# Refining a minibinder against a Veneridae universal stress protein

The target was the Sll1388-like universal stress protein from Veneridae, possibly a single domain of it: MAEGNAQRKVLIAMDGSKHATGAFEWFVKNMYKDSDTVIMVYCAESGDNLIQFSQLENPSVIPTMIAEHDKEVQKVLQTIDDIAKKHKVEHTVERLHQPAGESIVKAARDHKADIIVCGTRGLGVIRRTIMGSVSDYIVHHSHVPVLVCKLEDVTSE

The starting design was a 90-residue minibinder: MIIVLLDGEELEPVIQSDDPDKPFVFWSADDVKALALISDGYLEIFVASTKPFRVRDEDGNVLERIDDADPNQAGFFFESPDVTISIELL

In silico complex, binder last:
């Protein structure tokens, strides 16, 4: 399949939560095609332990702080990889850095993604939808279609 | 190459990673600490001070913070591992 439409690139924003996992699983069940290339991205928080570095009296602990933060990030990336493998989805996993909205849109542009998929909170209110700041940024700044998955009842699996 | 100035004076790194897979650089002065993390062609710099501060790039533009919950701490993101920043205490 040499044509662009036959090889759709789908960028899926993962935040490590059950809601993001549910969005991924919904996409796989309902919209995924075997010809798709899936790029799963995780925008790691700036490390909480790095925010505390201003109080360090001994900078020799900085390598340990960095290693512990990286270990947490790698654990999430491995979980994302495992989820995609469980569903037999051809994929890559990429770590992004804050700020999340900008980095996700940039990653979609850099990878030439055809669509961005994100999970959201705030889609459970029938008369009012409350989008998180990240989802809101993506919708307003994306150069490609954005699928925002509503997942109120997906948490059981 | 990362260059950090504090009120116009270049700071020398206090500690650097010798692990090419996990490079970082740390600066410390009396009122300011800075930590740079380098990953995959990207650079995050965290700055903390006992005083409110502002950070400029090499062109003089004031940099937007990643998160400004605490005026005494801020993170900055760069798409290049080679940057010069100027920290100004307020």
């Amino acid at each position: 399949m040499a044509e662009g439409n036959a090889q759709r690139k789908v960028l899926i924003a993962m935040d490590g939560s059950k809601h993001a996992t549910g969005a991924f699983e919904w996409f796989v069940k309902n919209m995924y095609k075997d010809s798709d290339t899936v790029i799963m991205v995780y925008c790691a928080e700036s490390g909480d332990n790095l925010i505390q570095f201003s109080q360090l009296e001994n900078p020799s602990v900085i390598p340990t702080m960095i290693a512990e933060h990286d270990k947490e990030v790698q654990k999430v990336l491995q979980t994302i990889d495992d989820i995609a493998k469980k569903h037999k989805v051809e994929h890559t996993v990429e770590r992004l850095h804050q700020p999340a909205g900008e980095s996700i849109v940039k990653a979609a542009r850099d990878h030439k993604a055809d669509i961005i998929v994100c999970g959201t909170r705030g889609l459970g209110v029938i008369r009012r939808t409350i989008m998180g700041s990240v989802s809101d940024y993506i919708v307003h700044h994306s150069h490609v279609p954005v699928l925002v998955c509503k997942l109120e009842d997906v948490t059981s699996e | 190459m990362i260059i950090v100035l504090l009120d116009g004076e270049e700071l020398e790194p206090v500690i650097q990673s010798d692990d090419p897979d996990k490079p970082f650089v740390f600066w410390s002065a009396d009122d300011v600490k800075a930590l740079a993390l380098i990953s995959d062609g990207y650079l995050e710099i965290f700055v903390a001070s006992t005083k409110p501060f502002r950070v400029r790039d090499e062109d003089g533009n004031v940099l937007e913070r990643i998160d400004d919950a605490d005026p005494n701490q801020a993170g900055f993101f760069f798409e290049s591992p080679d940057v010069t920043i100027s920290i100004e205490l307020l």

The site had a largely helical, hydrophobic patch, where target L50, F53, P59, I62, P63 and I66 met binder F24, F26, L37, F46 and A48. Binder K33 hydrogen-bonded to the target backbone there, and binder K22 formed a salt bridge with target D70. A more polar target loop, H97 to P99, met binder Y42, E44, I66 and F77.

All structures and binding effects here, however plausible, were computed rather than measured. Each variant was built on the best design so far, the incumbent, and compared with it.

## 1. F26M

Carrying F26M, the binder was predicted to bind worse than the incumbent. On strand 3, F26 had rested against target F53, P59 and I62. The variant could not be placed reliably, but flexible methionine probably covered this hydrophobic surface less well than a flat ring. F26 stayed.

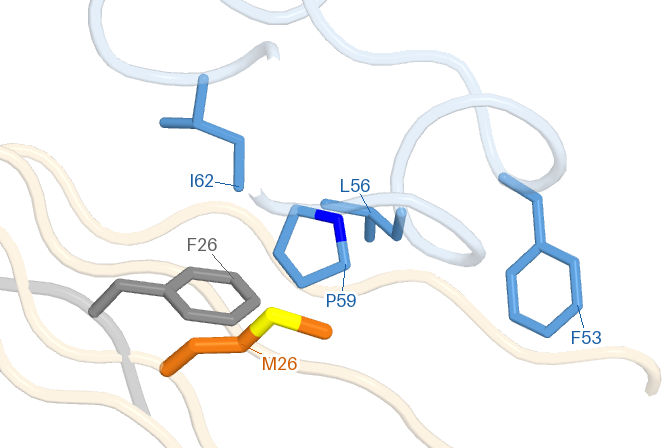
F26M near target F53, L56, P59 and I62, with the old side chain gray, the new one orange and target residues blue. Dashes in these pictures mark polar contacts in a single prediction; the description keeps to bonds found in a majority of the models.

## 2. L37M/E44N/E79D

L37M/E44N/E79D, when compared with the incumbent, produced far looser predicted binding. Binder L37 had contacted target L50 and I66, E44 had hydrogen-bonded to target H97, and E79 had grazed target K106. With simultaneous replacements and no trustworthy model of the complex, the cause remained unclear. All were discarded.

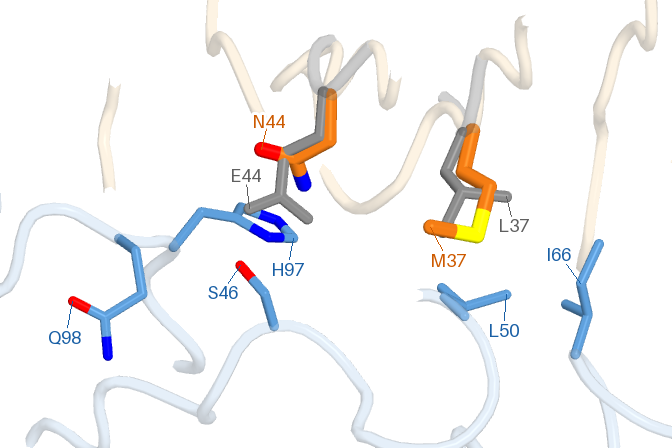
L37M and E44N laid onto the earlier pose, near target S46, L50, I66, H97 and Q98.

## 3. F26Y

With the incumbent as reference, F26Y was computed to be about equivalent. Tyrosine kept the contacts with target F53, P59 and I62, although binder K33 lost its hydrogen bond to the target L56 backbone. Together with F26M, this suggested that the ring mattered and the hydroxyl added little. F26 was retained.

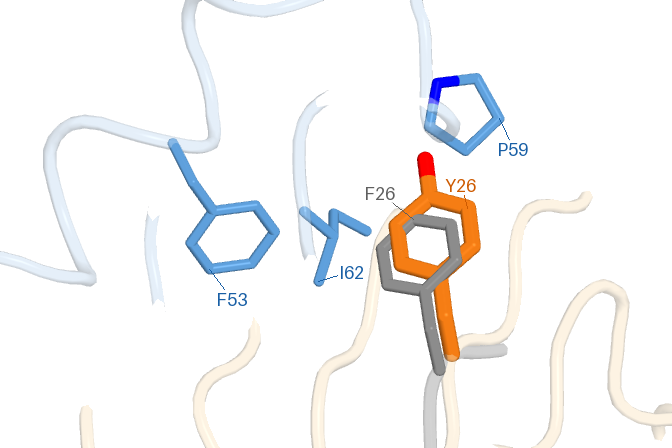
F26Y beside target F53, P59 and I62.

## 4. F24W/S39Y/D68T

The predicted binding call for F24W/S39Y/D68T was a gain. W24 met target I62, P63 and I66, as phenylalanine had. On strand 4, serine had only brushed target H97, whereas the larger Y39 lay against both R95 and H97. Loop position 68 made no lasting contact before or after, but nearby binder D70 gained a hydrogen bond to target S54. This comparison could not divide the credit, and all three replacements entered the new incumbent.

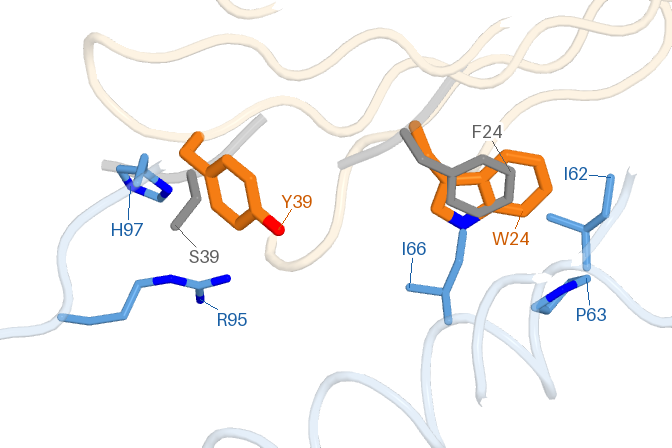
F24W and S39Y with target I62, P63, I66, R95 and H97.

## 5. A34T

Carrying A34T, the binder was expected to bind much like the incumbent. Alanine and threonine alike only skimmed target F53 from strand 4, so the added bulk and hydroxyl apparently found nothing to engage. A34 stayed.

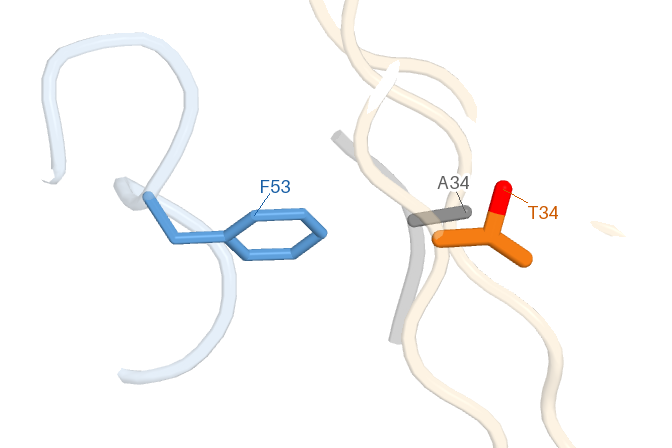
A34T beside target F53.

## 6. K22R/E44R/F77I

Compared with the incumbent, K22R/E44R/F77I produced much looser modelled binding. Binder K22 had paired with target D70, E44 had lightly touched target S46 and H97, and F77 had covered target Q98 and P99. No dependable arrangement emerged for the variant, which was dropped. The charge reversal at 44 and the lost ring at 77 were plausible causes, neither isolated.

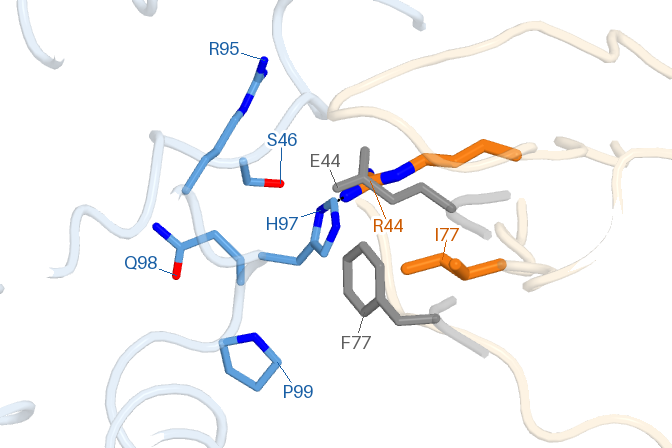
E44R and F77I with target S46, R95, H97, Q98 and P99.

## 7. T68D

Set against the incumbent, the reversion T68D came out worse in the prediction. Neither residue contacted the target steadily, yet the binder shifted. Its F77 reached target H97, but its L35 left target F53 and its D70 lost the bond to target S54. Threonine therefore seemed to help indirectly, perhaps by avoiding another negative charge in an acidic binder loop. T68 was kept.

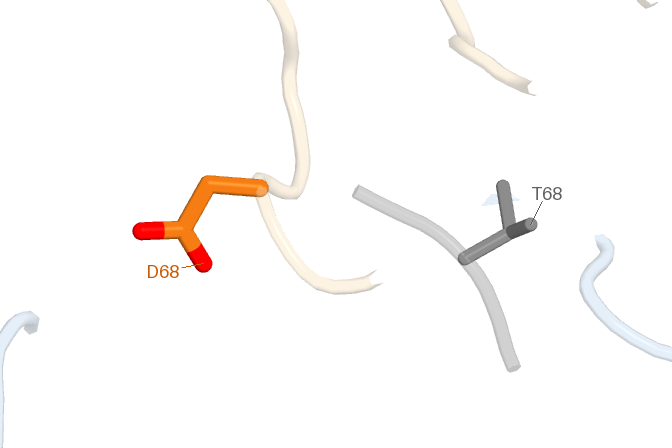
T68D, with the old binder laid onto the new pose and no target residue close enough to draw.

## 8. E79M

For E79M, the computed binding call was a gain. Glutamate in this loop had scarcely reached target K106, while methionine settled against target P99, E102 and K106. An uncharged chain plausibly suited the proline ring and avoided repulsion from E102. Binder E44 also gained packing and a backbone hydrogen bond at target Q98, and binder L35 met target I62, though binder I66 left target P99. This variant became the incumbent.

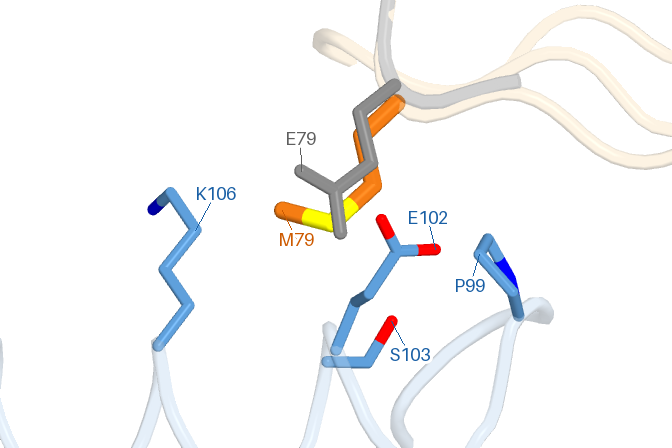
E79M near target P99, E102, S103 and K106, with the old binder laid onto the new pose.

## 9. K33L

Carrying K33L, the binder was predicted to bind far worse than the incumbent. From strand 4, lysine had lain against target F53 and hydrogen-bonded to the backbone of S54 and L56. Leucine, whose side chain cannot donate such bonds, touched target I51 and L56 instead. The binder moved, gaining some contacts elsewhere, but its F26 and L35 left target F53 and its E44 lost the bond to target Q98. K33 appeared to hold the interface in register, and it stayed.

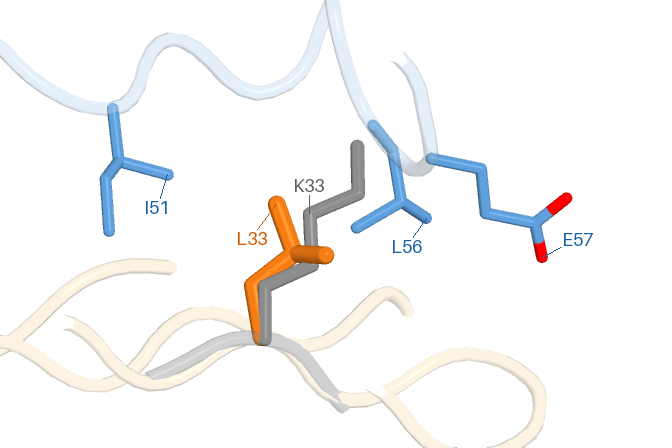
K33L near target I51, L56 and E57, with the old binder laid onto the new pose.

## 10. V47F

V47F, when compared with the incumbent, gave looser predicted binding. Both side chains on strand 5 made only glancing contact with target F53, so the contacts did not explain the loss. V47 was retained.

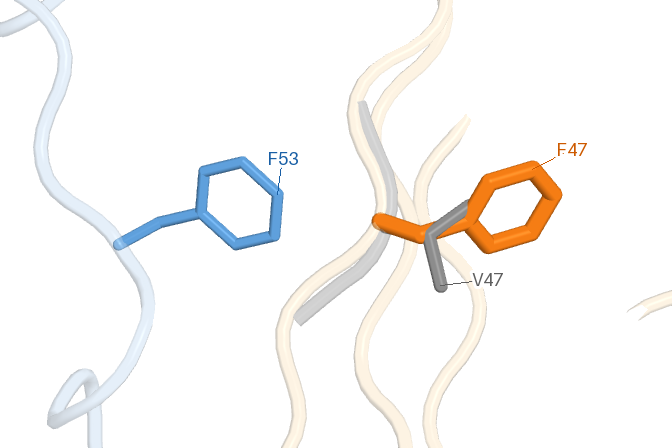
V47F beside target F53.

## 11. W24F/Y42Q

With the incumbent as reference, W24F/Y42Q was computed to be better. The restored F24 met the same target residues as tryptophan. On strand 5, Y42 had simply leaned on target H97, whereas Q42 hydrogen-bonded to target S103 and the backbone of H97 and Q98. An amide can both donate and accept hydrogen bonds, which probably suited this loop, although Y42Q was never tested alone. Binder M79 lost contact with target K106. Both replacements were carried forward.

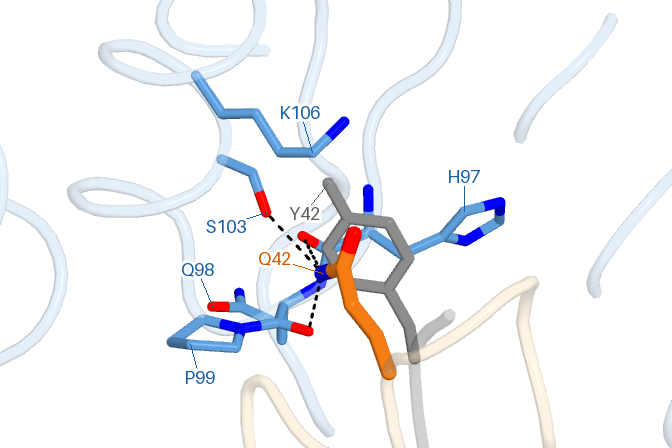
Y42Q with target H97, Q98, P99, S103 and K106.

## 12. F77R

The predicted binding call for F77R was a large loss. On strand 7, phenylalanine had covered target S46, Q98 and P99. Arginine kept Q98 and hydrogen-bonded to S46, but gave up P99. Binder Q42 and E44 also lost their bonds to the backbone of target H97 and Q98, respectively. The new contacts, including another bond to S46 from binder E44, apparently could not make up for this disruption. F77 stayed.

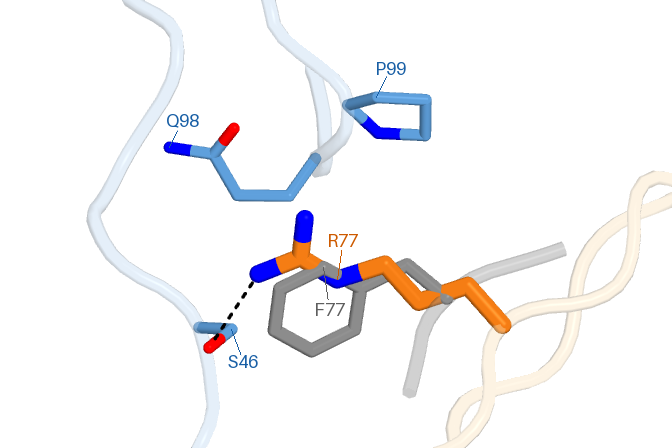
F77R beside target S46, Q98 and P99.

## 13. F26P/E44D/M79R

Carrying F26P/E44D/M79R, the binder was expected to bind far worse than the incumbent, and its placement was uncertain. Proline removed the ring that had met target L56, P59 and I62, and may have distorted strand 3. Aspartate shortened the side chain that had reached target Q98, while arginine put a charge where methionine had met target P99 and E102. Any of these could have contributed, and none was kept.

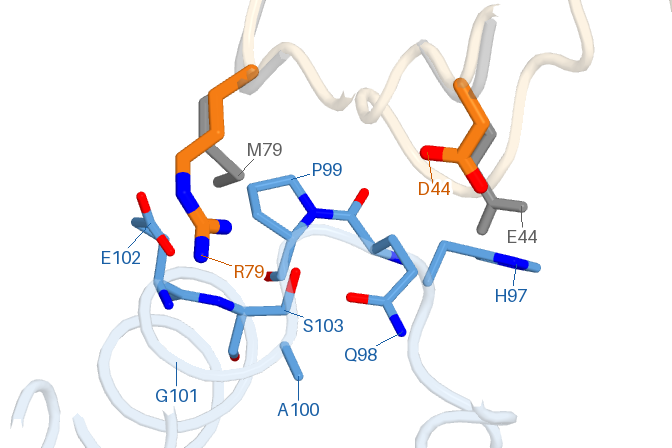
M79R and E44D laid onto the earlier pose, along target H97 to S103.

## 14. L37F/M79L

Compared with the incumbent, L37F/M79L produced much looser computed binding, with no convincing model of the complex. Binder L37 had contacted target I66, and M79 target P99 and E102. Both replacements were hydrophobic, so shape may have mattered at one position or both. The incumbent stood.

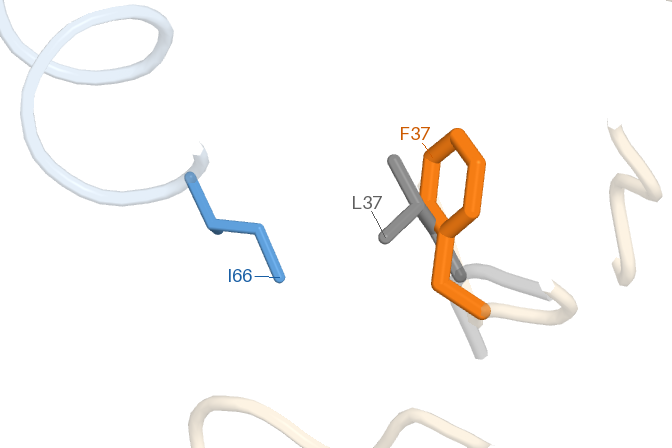
L37F laid onto the earlier pose, beside target I66.

## 15. Q73V

Set against the incumbent, Q73V came out better in the prediction. On strand 7, glutamine had touched target F53 and hydrogen-bonded to its backbone. Valine gave up that bond and nestled against target I51 and F53, probably suiting both the strand and the nonpolar surface. Binder K33, L37 and T68 gained packing with target S54, L50 and I51, respectively, while binder F77 left target S46. The replacement was adopted.

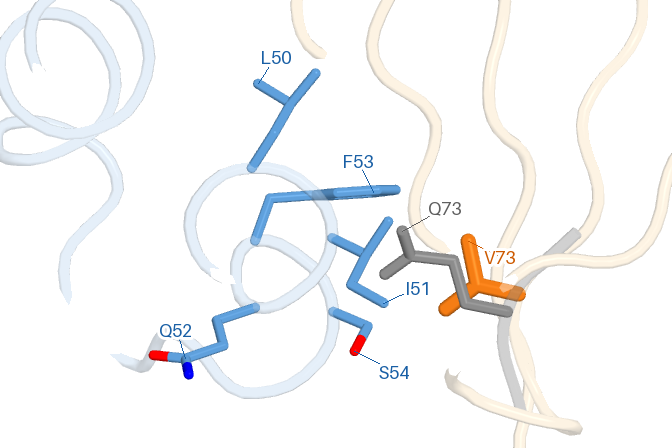
Q73V with target L50, I51, Q52, F53 and S54.

## The resulting design and its lessons

The best design carried S39Y/Y42Q/D68T/Q73V/E79M and was predicted, with a confidently modelled interface, to bind far better than the start: MIIVLLDGEELEPVIQSDDPDKPFVFWSADDVKALALIYDGQLEIFVASTKPFRVRDEDGNVLERIDTADPNVAGFFFMSPDVTISIELL

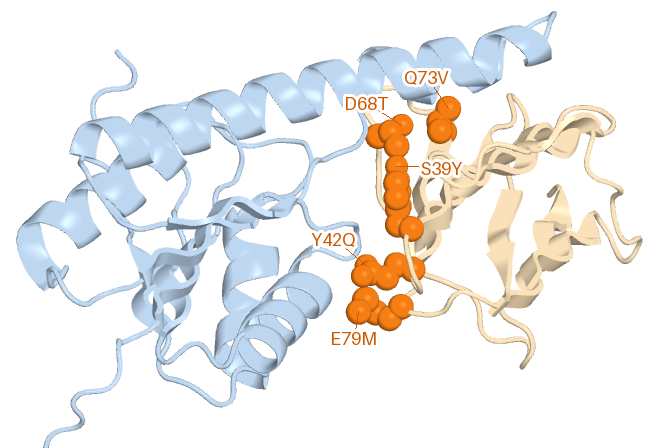
The whole final complex, with the target pale blue, the binder pale orange and side chains that differ from the start as orange spheres.

On the target's helical patch, the predictions favored nonpolar cover: aromatic rings at binder positions 24 and 26 and a compact valine at 73, alongside L35, L37, F46 and A48. They also favored lysine at 33 to bond with the target backbone, and threonine over aspartate at 68.

Around the target's H97 to S103 stretch, they favored binder F77 and M79 against target P99, with Q42 and E44 supplying hydrogen bonds to the backbone and Y39 resting on target H97. Those last three positions were only ever changed in combination.

The predictions argued against losing the ring at 26 or 77, adding bulk at 47, placing acidic residues at 68 or 79, and trading the hydrogen bonds of K33 for hydrophobic contact alone.